Scientist: The target is a DUF1874 domain-containing protein from Fervidicoccus sp.: MAERRRLVILNALPLNSIPLTHFCVDVKRIDTDFLRHLAKEAKSINAEIANYIRHEATVKLLNQLLNLSLEPSSGLYQWREGDRIVVITLKKPIRGQEVSEVKPEDLDIFHVYVSEVCY

The starting binder is a nanobody, with both chains numbered sequentially: QVQLVESGGGSVQAGGSLRLSCVASGDISSIDAMGWFRQAPGKEREGVAALYLRTGYTYYADSVKGRFTVSLDNAKNTVYLQMNSLKPEDTALYYCAAARDFLLFVYNSRFADYWGQGTQVTVSA

Computed backbone of the complex, before any changes:
């Protein structure tokens, strides 16, 4: 029943990473409780959790919230069909030099689904 | 391959309570989510509550949090929606729905694989 689709954590969805000529994106704002559920489910089925967030303070918060050991990323995201995508961004712009701590209330969290078949 | 039958709708005054039931039958092992959508006249169908059958995790729309509770009786393959503190804006046709993918199911009705026929809930001022 449950597929081992990876959980992908991004700070933004890069449209040029999606190699489709026509596709739909379904987006739903979610809370931290739902984000914890996504991570717990991925861990319980041994699905890959792939982090592409570079901001160290955000990654530190995510590790605390989700009980993970993610590292800040330097990689480029390439979309795979079936990716379970979470986009996490800060409500306030960060200049890097002014942020040493990120709190859960500072986050906007979106669950994103990319599909070639649209309704 | 999955049939859903709702019951428990009716009329109630604001502040009242109702409990909806949805009995699932057929190939139940193929689904991992059940839940409730509603549609008021002239509005789009919206998600109300969802239950992840594998773990019991529950999801609620913001408009019903703290007032509605979704639950499962595994022995009867029945999902319930307990609706408390009902408001006139809760008036709608309530649909039981089921899906093979809980995470997509909480998004949008387009990801539901199976639907019941609906049961009317009317809340008068």
């Amino acid at each position: 029943m449950a597929e081992r689709r990876r959980l992908v954590i991004l700070n933004a969805l890069p449209l040029n990473s999606i190699p489709l000529t026509h596709f739909c994106v379904d987006v739903k704002r979610i809370d931290t409780d739902f984000l914890r559920h996504l991570a717990k489910e991925a861990k319980s089925i041994n699905a890959e959790i792939a982090n592409y967030i570079r901001h160290e303070a955000t990654v530190k918060l995510l590790n605390q919230l989700l009980n993970l050991s993610l590292e800040p990323s330097s990689g480029l995201y390439q979309w795979r069909e079936g990716d379970r995508i979470v986009v996490i961004t800060l409500k306030k712009p960060i200049r890097g030099q002014e942020v040493s701590e990120v709190k859960p209330e500072d986050l906007d969290i979106f669950h994103v689904y990319v599909s070639e078949v649209c309704y | 391959q999955v049939q859903l039958v709702e019951s428990g709708g009716g009329s109630v005054q604001a502040g009242g309570s109702l409990r909806l039931s949805c009995v699932a039958s057929g190939d139940i092992s193929s689904i991992d989510a059940m839940g409730w959508f509603r549609q008021a006249p002239g509005k789009e169908r919206e998600g109300v509550a969802a239950l992840y059958l594998r773990t019991g995790y529950t999801y609620y729309a913001d408009s019903v949090k703290g007032r509605f509770t979704v639950s499962l009786d595994n022995a009867k393959n029945t999902v319930y929606l307990q609706m408390n503190s009902l408001k006139p804006e809760d008036t709608a046709l309530y649909y039981c729905a089921a899906a093979r993918d809980f995470l997509l199911f909480v998004y949008n009705s387009r990801f539901a694989d199976y639907w019941g026929q609906g049961t009317q809930v009317t809340v008068s001022a």

All structures and binding effects here are computed predictions rather than laboratory measurements.

Does changing the binder's tyrosine 107 to arginine disrupt association?

Colleague: Yes, association is predicted to weaken. In CDR3, Tyr107 lies against the target's Asp26, Lys28 and His111 through Tyr113, making hydrogen bonds there. The arginine variant has no reliable pose, so I can only suggest that positive charge sits badly near Lys28.

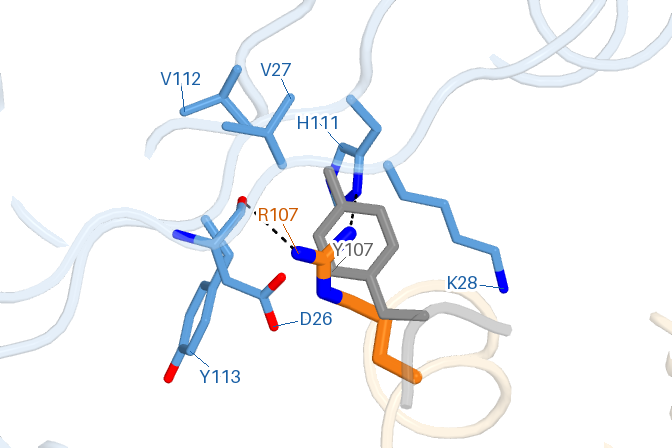
Tyrosine 107 to arginine near target Asp26, Lys28 and His111, with the old side chain gray, the new orange and target residues blue. Only one of the repeated predictions is pictured each time, with dashes for its possible hydrogen bonds; the discussion ignores those that don't recur across predictions.

Scientist: What would you expect from isoleucine 31 to tyrosine?

Colleague: Expect roughly unchanged binding. Neither side chain at this CDR1 position keeps a lasting hold on the target, so the starting design remains the incumbent.

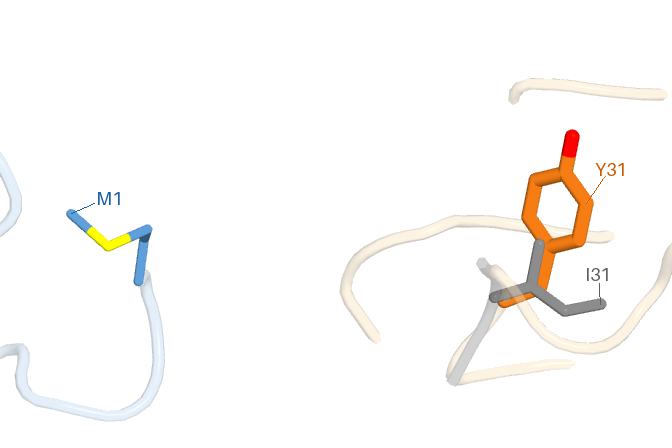
Isoleucine 31 to tyrosine, with target Met1.

Scientist: So if I change leucine 103 to tyrosine, does binding go down?

Colleague: No, predicted binding rises sharply, making this the incumbent. In CDR3, Leu103 rests against the target's Phe34, Leu38, Arg84 and His111. Tyrosine keeps those, reaches His37 and Glu41, and hydrogen-bonds to His37, although the binder's Phe102 loses its packing with Phe34. A larger ring with a polar tip seems to suit this partly greasy, partly polar patch.

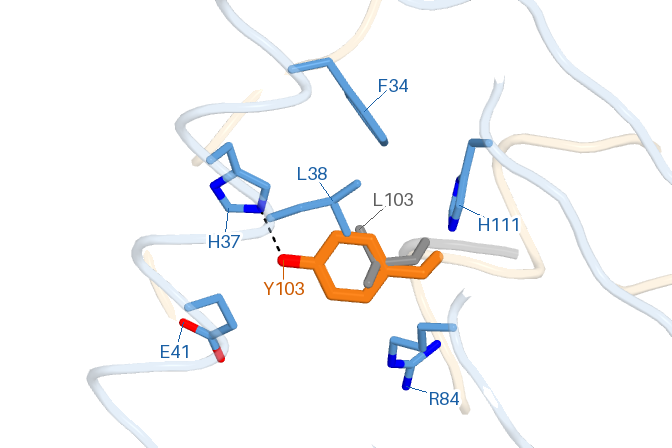
Leucine 103 to tyrosine among target Phe34, His37, Leu38, Glu41, Arg84 and His111.

Scientist: In the model, does alanine 99 to glycine tighten or loosen the complex?

Colleague: It tightens the modelled complex and joins Tyr103 in the incumbent. Neither residue steadily touches the target, so contacts don't explain it. Glycine may let CDR3 settle more comfortably.

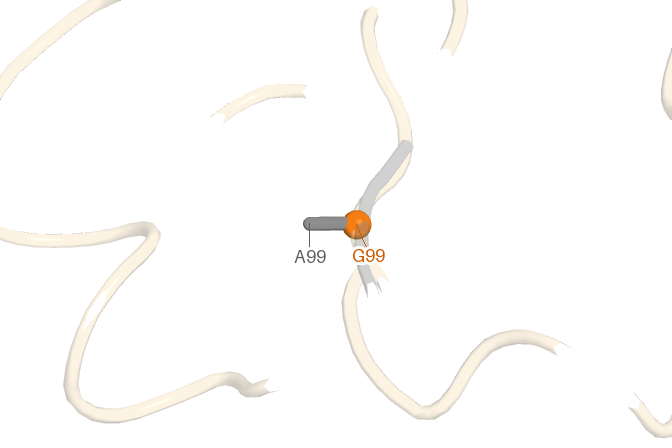
Alanine 99 to glycine, with no target residue close enough to draw.

Scientist: Does leucine 104 to tyrosine disrupt association?

Colleague: Yes, predicted association falls steeply. In CDR3, Leu104 leans on the target's Tyr113. Tyrosine also reaches His111, but the binder's Tyr103 loses His111, and its Tyr107 loses Asp26 and Val27. The ring may crowd its neighbors.

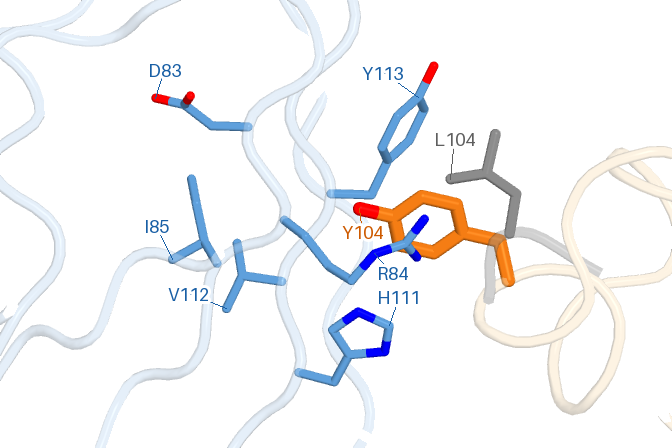
Leucine 104 to tyrosine near target Arg84, His111 and Tyr113.

Scientist: What would you expect from aspartate 101 to glutamine?

Colleague: Expect much weaker binding. In the incumbent's CDR3, Asp101 forms salt bridges with the target's Arg5 and Arg84. Neutral glutamine trades them for packing and a hydrogen bond with target Tyr113, apparently a poor exchange. The binder's Asp32 also ends up near the like-charged target Glu41.

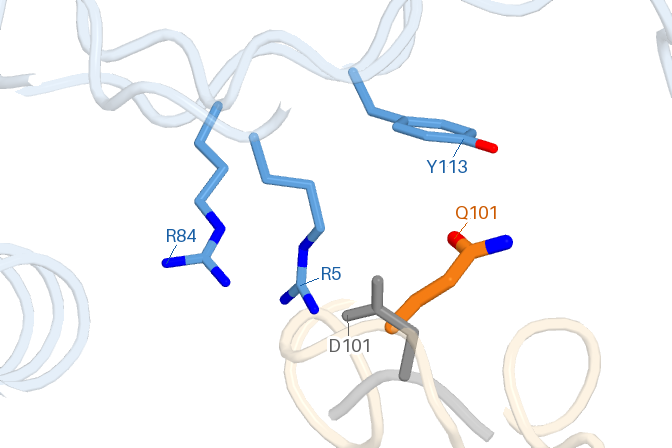
Aspartate 101 to glutamine, with target Arg5, Arg84 and Tyr113.

Scientist: So if I change leucine 104 to isoleucine, does binding go down?

Colleague: Yes, predicted binding drops a long way. Isoleucine keeps the target's Tyr113 and adds His111, but the pose shifts, parting the binder's Tyr52 from Glu41 and its Arg54 from Ser44. Since isoleucine matches leucine in size, shape probably matters here as well as bulk.

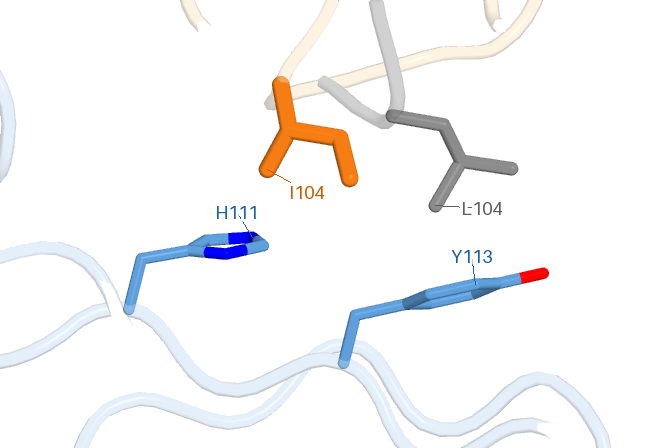
Leucine 104 to isoleucine beside target His111 and Tyr113.

Scientist: In the model, does tyrosine 52 to alanine tighten or loosen the complex?

Colleague: It loosens the modelled complex greatly. In CDR2, Tyr52 covers His37 and Glu41 on the target's helix and hydrogen-bonds to Glu41. Alanine reaches neither, and the binder's Arg54 and Lys65 lose their bonds to Ser44 and Asp31. The ring probably steadies this side of the interface.

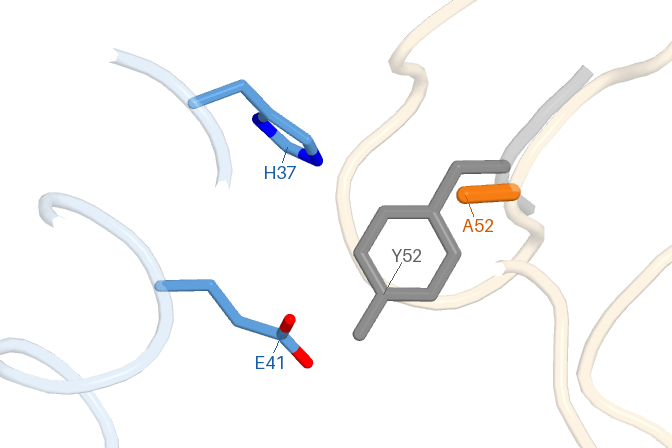
Tyrosine 52 to alanine, with target His37 and Glu41.

Scientist: Does aspartate 101 to serine disrupt association?

Colleague: Yes, severely, according to the prediction. Serine gives up the salt bridges to the target's arginines and finds no stable partner. The binder's Tyr52 and Arg54 also lose their bonds to Glu41. A small polar group appears unable to replace the charge.

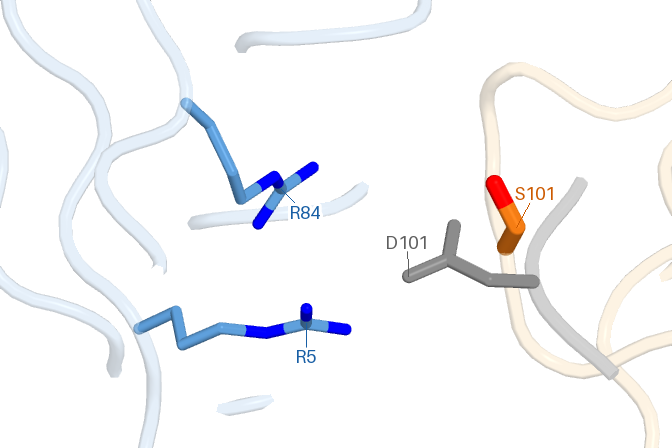
Aspartate 101 to serine, with target Arg5 and Arg84.

Scientist: What would you expect from tyrosine 57 to threonine?

Colleague: Expect far weaker binding. In CDR2, Tyr57 lies against the target's Phe34 and His37 and hydrogen-bonds to Asp33. Threonine retains only His37, which the binder's Tyr52 no longer packs against. Either the missing ring or the missing hydrogen bond could be responsible.

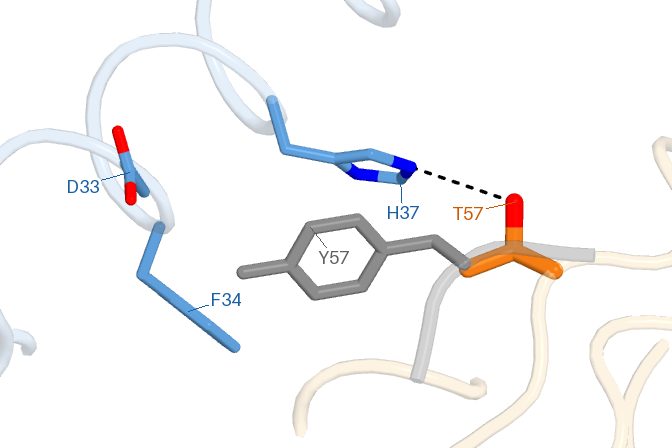
Tyrosine 57 to threonine near target Asp33, Phe34 and His37.

Scientist: So if I change tyrosine 57 to phenylalanine, does binding go down?

Colleague: No, predicted binding holds about steady, and the incumbent keeps tyrosine. Phenylalanine loses the bond to the target's Asp33 but still covers Phe34 and His37. Set beside threonine, that suggests the ring matters and the hydroxyl is dispensable.

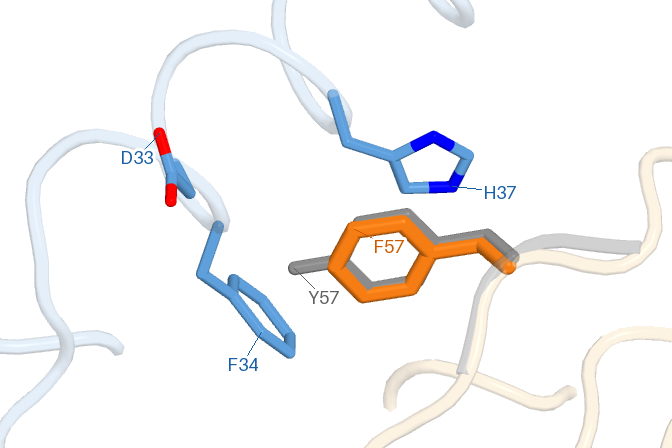
Tyrosine 57 to phenylalanine near target Asp33, Phe34 and His37.

Scientist: In the model, does arginine 54 to tyrosine tighten or loosen the complex?

Colleague: It loosens the modelled complex considerably. From CDR2, Arg54 forms a salt bridge with the target's Glu41 and a hydrogen bond with Ser44. Tyrosine makes no lasting contact, and the binder's Tyr103 slips off Phe34. This acidic spot seems to want a positive partner.

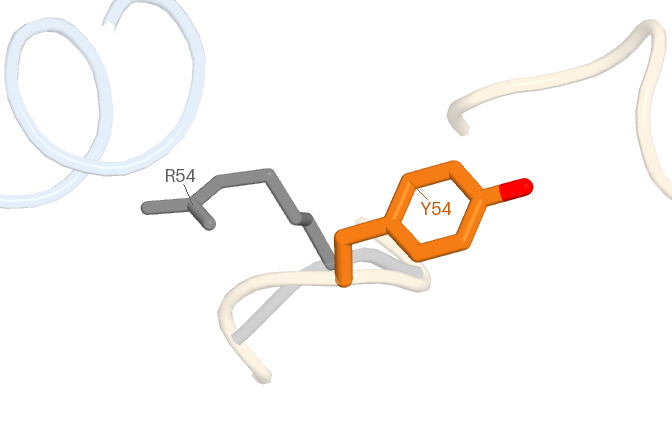
Arginine 54 to tyrosine, with the old binder laid onto the new pose and no target residue close enough to draw.

Scientist: Does phenylalanine 102 to leucine disrupt association?

Colleague: Yes, predicted association weakens. In the incumbent, this CDR3 ring only grazes the target's Phe34 and His37. Leucine rests on Arg84 instead, and the pose moves, separating the binder's Tyr52 from Glu41 and its Arg54 from Ser44. Phenylalanine may help position the loop despite touching so little.

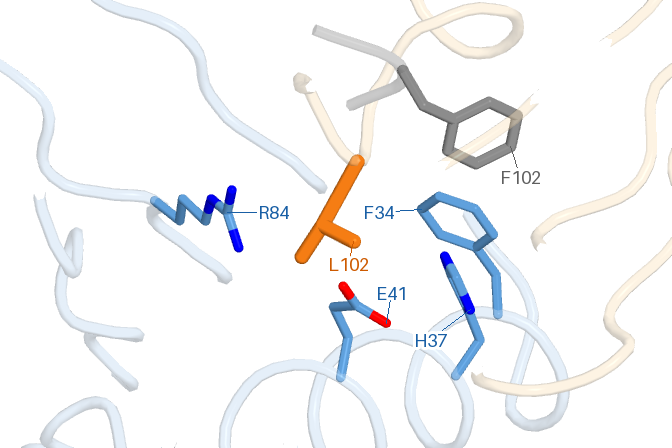
Phenylalanine 102 to leucine, with target Phe34, His37, Glu41 and Arg84.

Scientist: What would you expect from tyrosine 107 to isoleucine?

Colleague: Expect stronger binding, and this variant becomes the incumbent. Isoleucine keeps packing against the target's Asp26, Lys28 and His111 but sheds tyrosine's other contacts, including its hydrogen bonds. The binder's Asn108 also loses its bond to Asp26. Those losses don't explain a gain, though a compact side chain may fit these strands more easily.

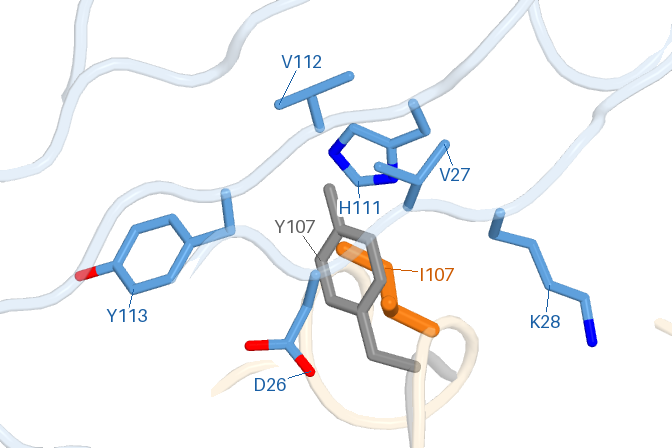
Tyrosine 107 to isoleucine, with target Asp26 through Lys28 and His111 through Tyr113.

Scientist: So if I change arginine 54 to phenylalanine, does binding go down?

Colleague: Yes, predicted binding drops heavily. Phenylalanine merely brushes the target's Glu41, with no salt bridge and no bond to Ser44. The binder's Arg110 also loses Ser115 and Cys118. As with tyrosine, a neutral ring seems a poor substitute for the charge.

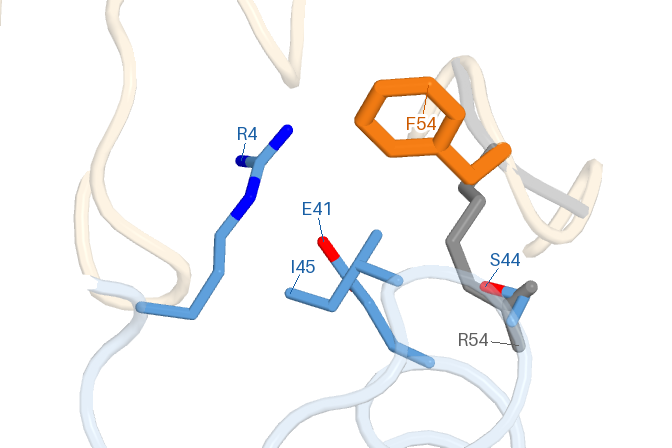
Arginine 54 to phenylalanine near target Glu41, Ser44 and Ile45, with the old binder laid onto the new pose.

Scientist: In the model, does isoleucine 107 to glutamine tighten or loosen the complex?

Colleague: Neither; the modelled complex is about as tight, so isoleucine stays. Glutamine loses the target's Lys28 but keeps Asp26 and His111, adding hydrogen bonds to both. The binder's Asn108 regains Asp26, while its Arg110 trades Ser115 and Cys118 for Tyr119. These gains and losses may cancel.

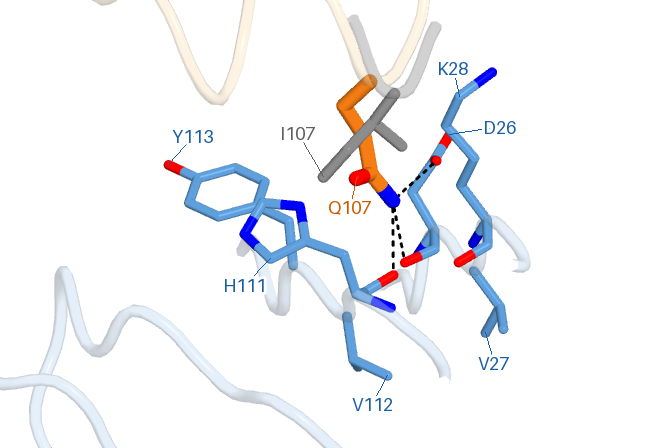
Isoleucine 107 to glutamine near target Asp26, Lys28 and His111.

Scientist: Does aspartate 101 to tyrosine disrupt association?

Colleague: Yes, predicted association is far weaker. Tyrosine lies against the target's Arg5 but cannot form the salt bridges, and the binder's Tyr103 and Arg54 lose their hydrogen bonds to His37 and Ser44. Every neutral replacement tried here fares badly, which points to the negative charge.

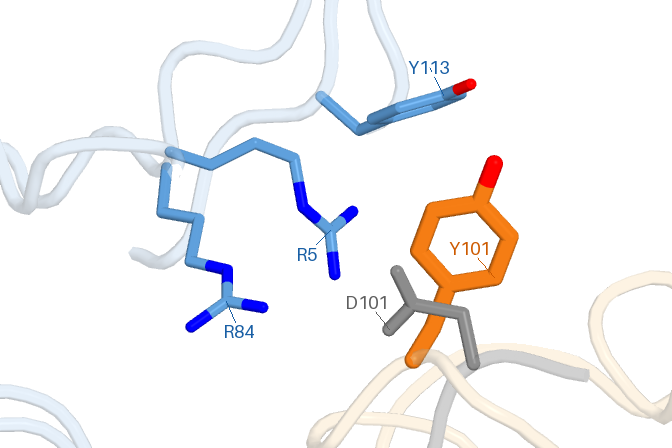
Aspartate 101 to tyrosine, with target Arg5, Arg84 and Tyr113.

Scientist: Which design is best overall?

Colleague: The incumbent carrying leucine 103 to tyrosine, alanine 99 to glycine and tyrosine 107 to isoleucine. It has a confidently modelled interface and is predicted to bind far better than the start.

Its sequence is: QVQLVESGGGSVQAGGSLRLSCVASGDISSIDAMGWFRQAPGKEREGVAALYLRTGYTYYADSVKGRFTVSLDNAKNTVYLQMNSLKPEDTALYYCAAGRDFYLFVINSRFADYWGQGTQVTVSA

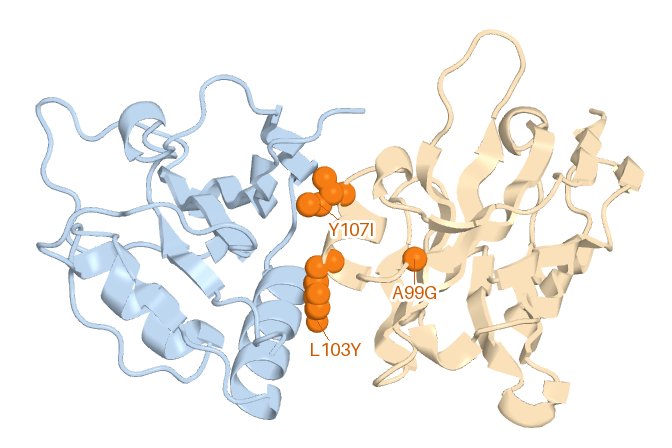
The final complex, with the target pale blue, the binder pale orange and side chains that differ from the start as orange spheres.

Scientist: What does this target want from a binder?

Colleague: The predictions favor aromatic rings against the target's helix around Phe34, His37 and Glu41: tyrosine at binder positions 52 and 103, and tyrosine or phenylalanine at 57. They also favor complementary charges, with binder Asp101 facing Arg5 and Arg84, and binder Arg54 facing Glu41.

On the target's strands, they favor leucine at binder position 104 and a medium-sized, uncharged residue at 107, either isoleucine or glutamine. The binder's Arg110 and Phe111 also engage Asp26, and its Tyr59 and Val106 touch Phe34, but none of these is varied. Glycine at 99 and phenylalanine at 102 are preferred, perhaps for shaping CDR3.

The predictions argue against neutralizing binder positions 54 or 101, removing the rings at 52, 57 or 102, putting arginine at 107, or swapping Leu104 for tyrosine or isoleucine. An added contact is no guarantee of better predicted binding, especially when others are lost elsewhere.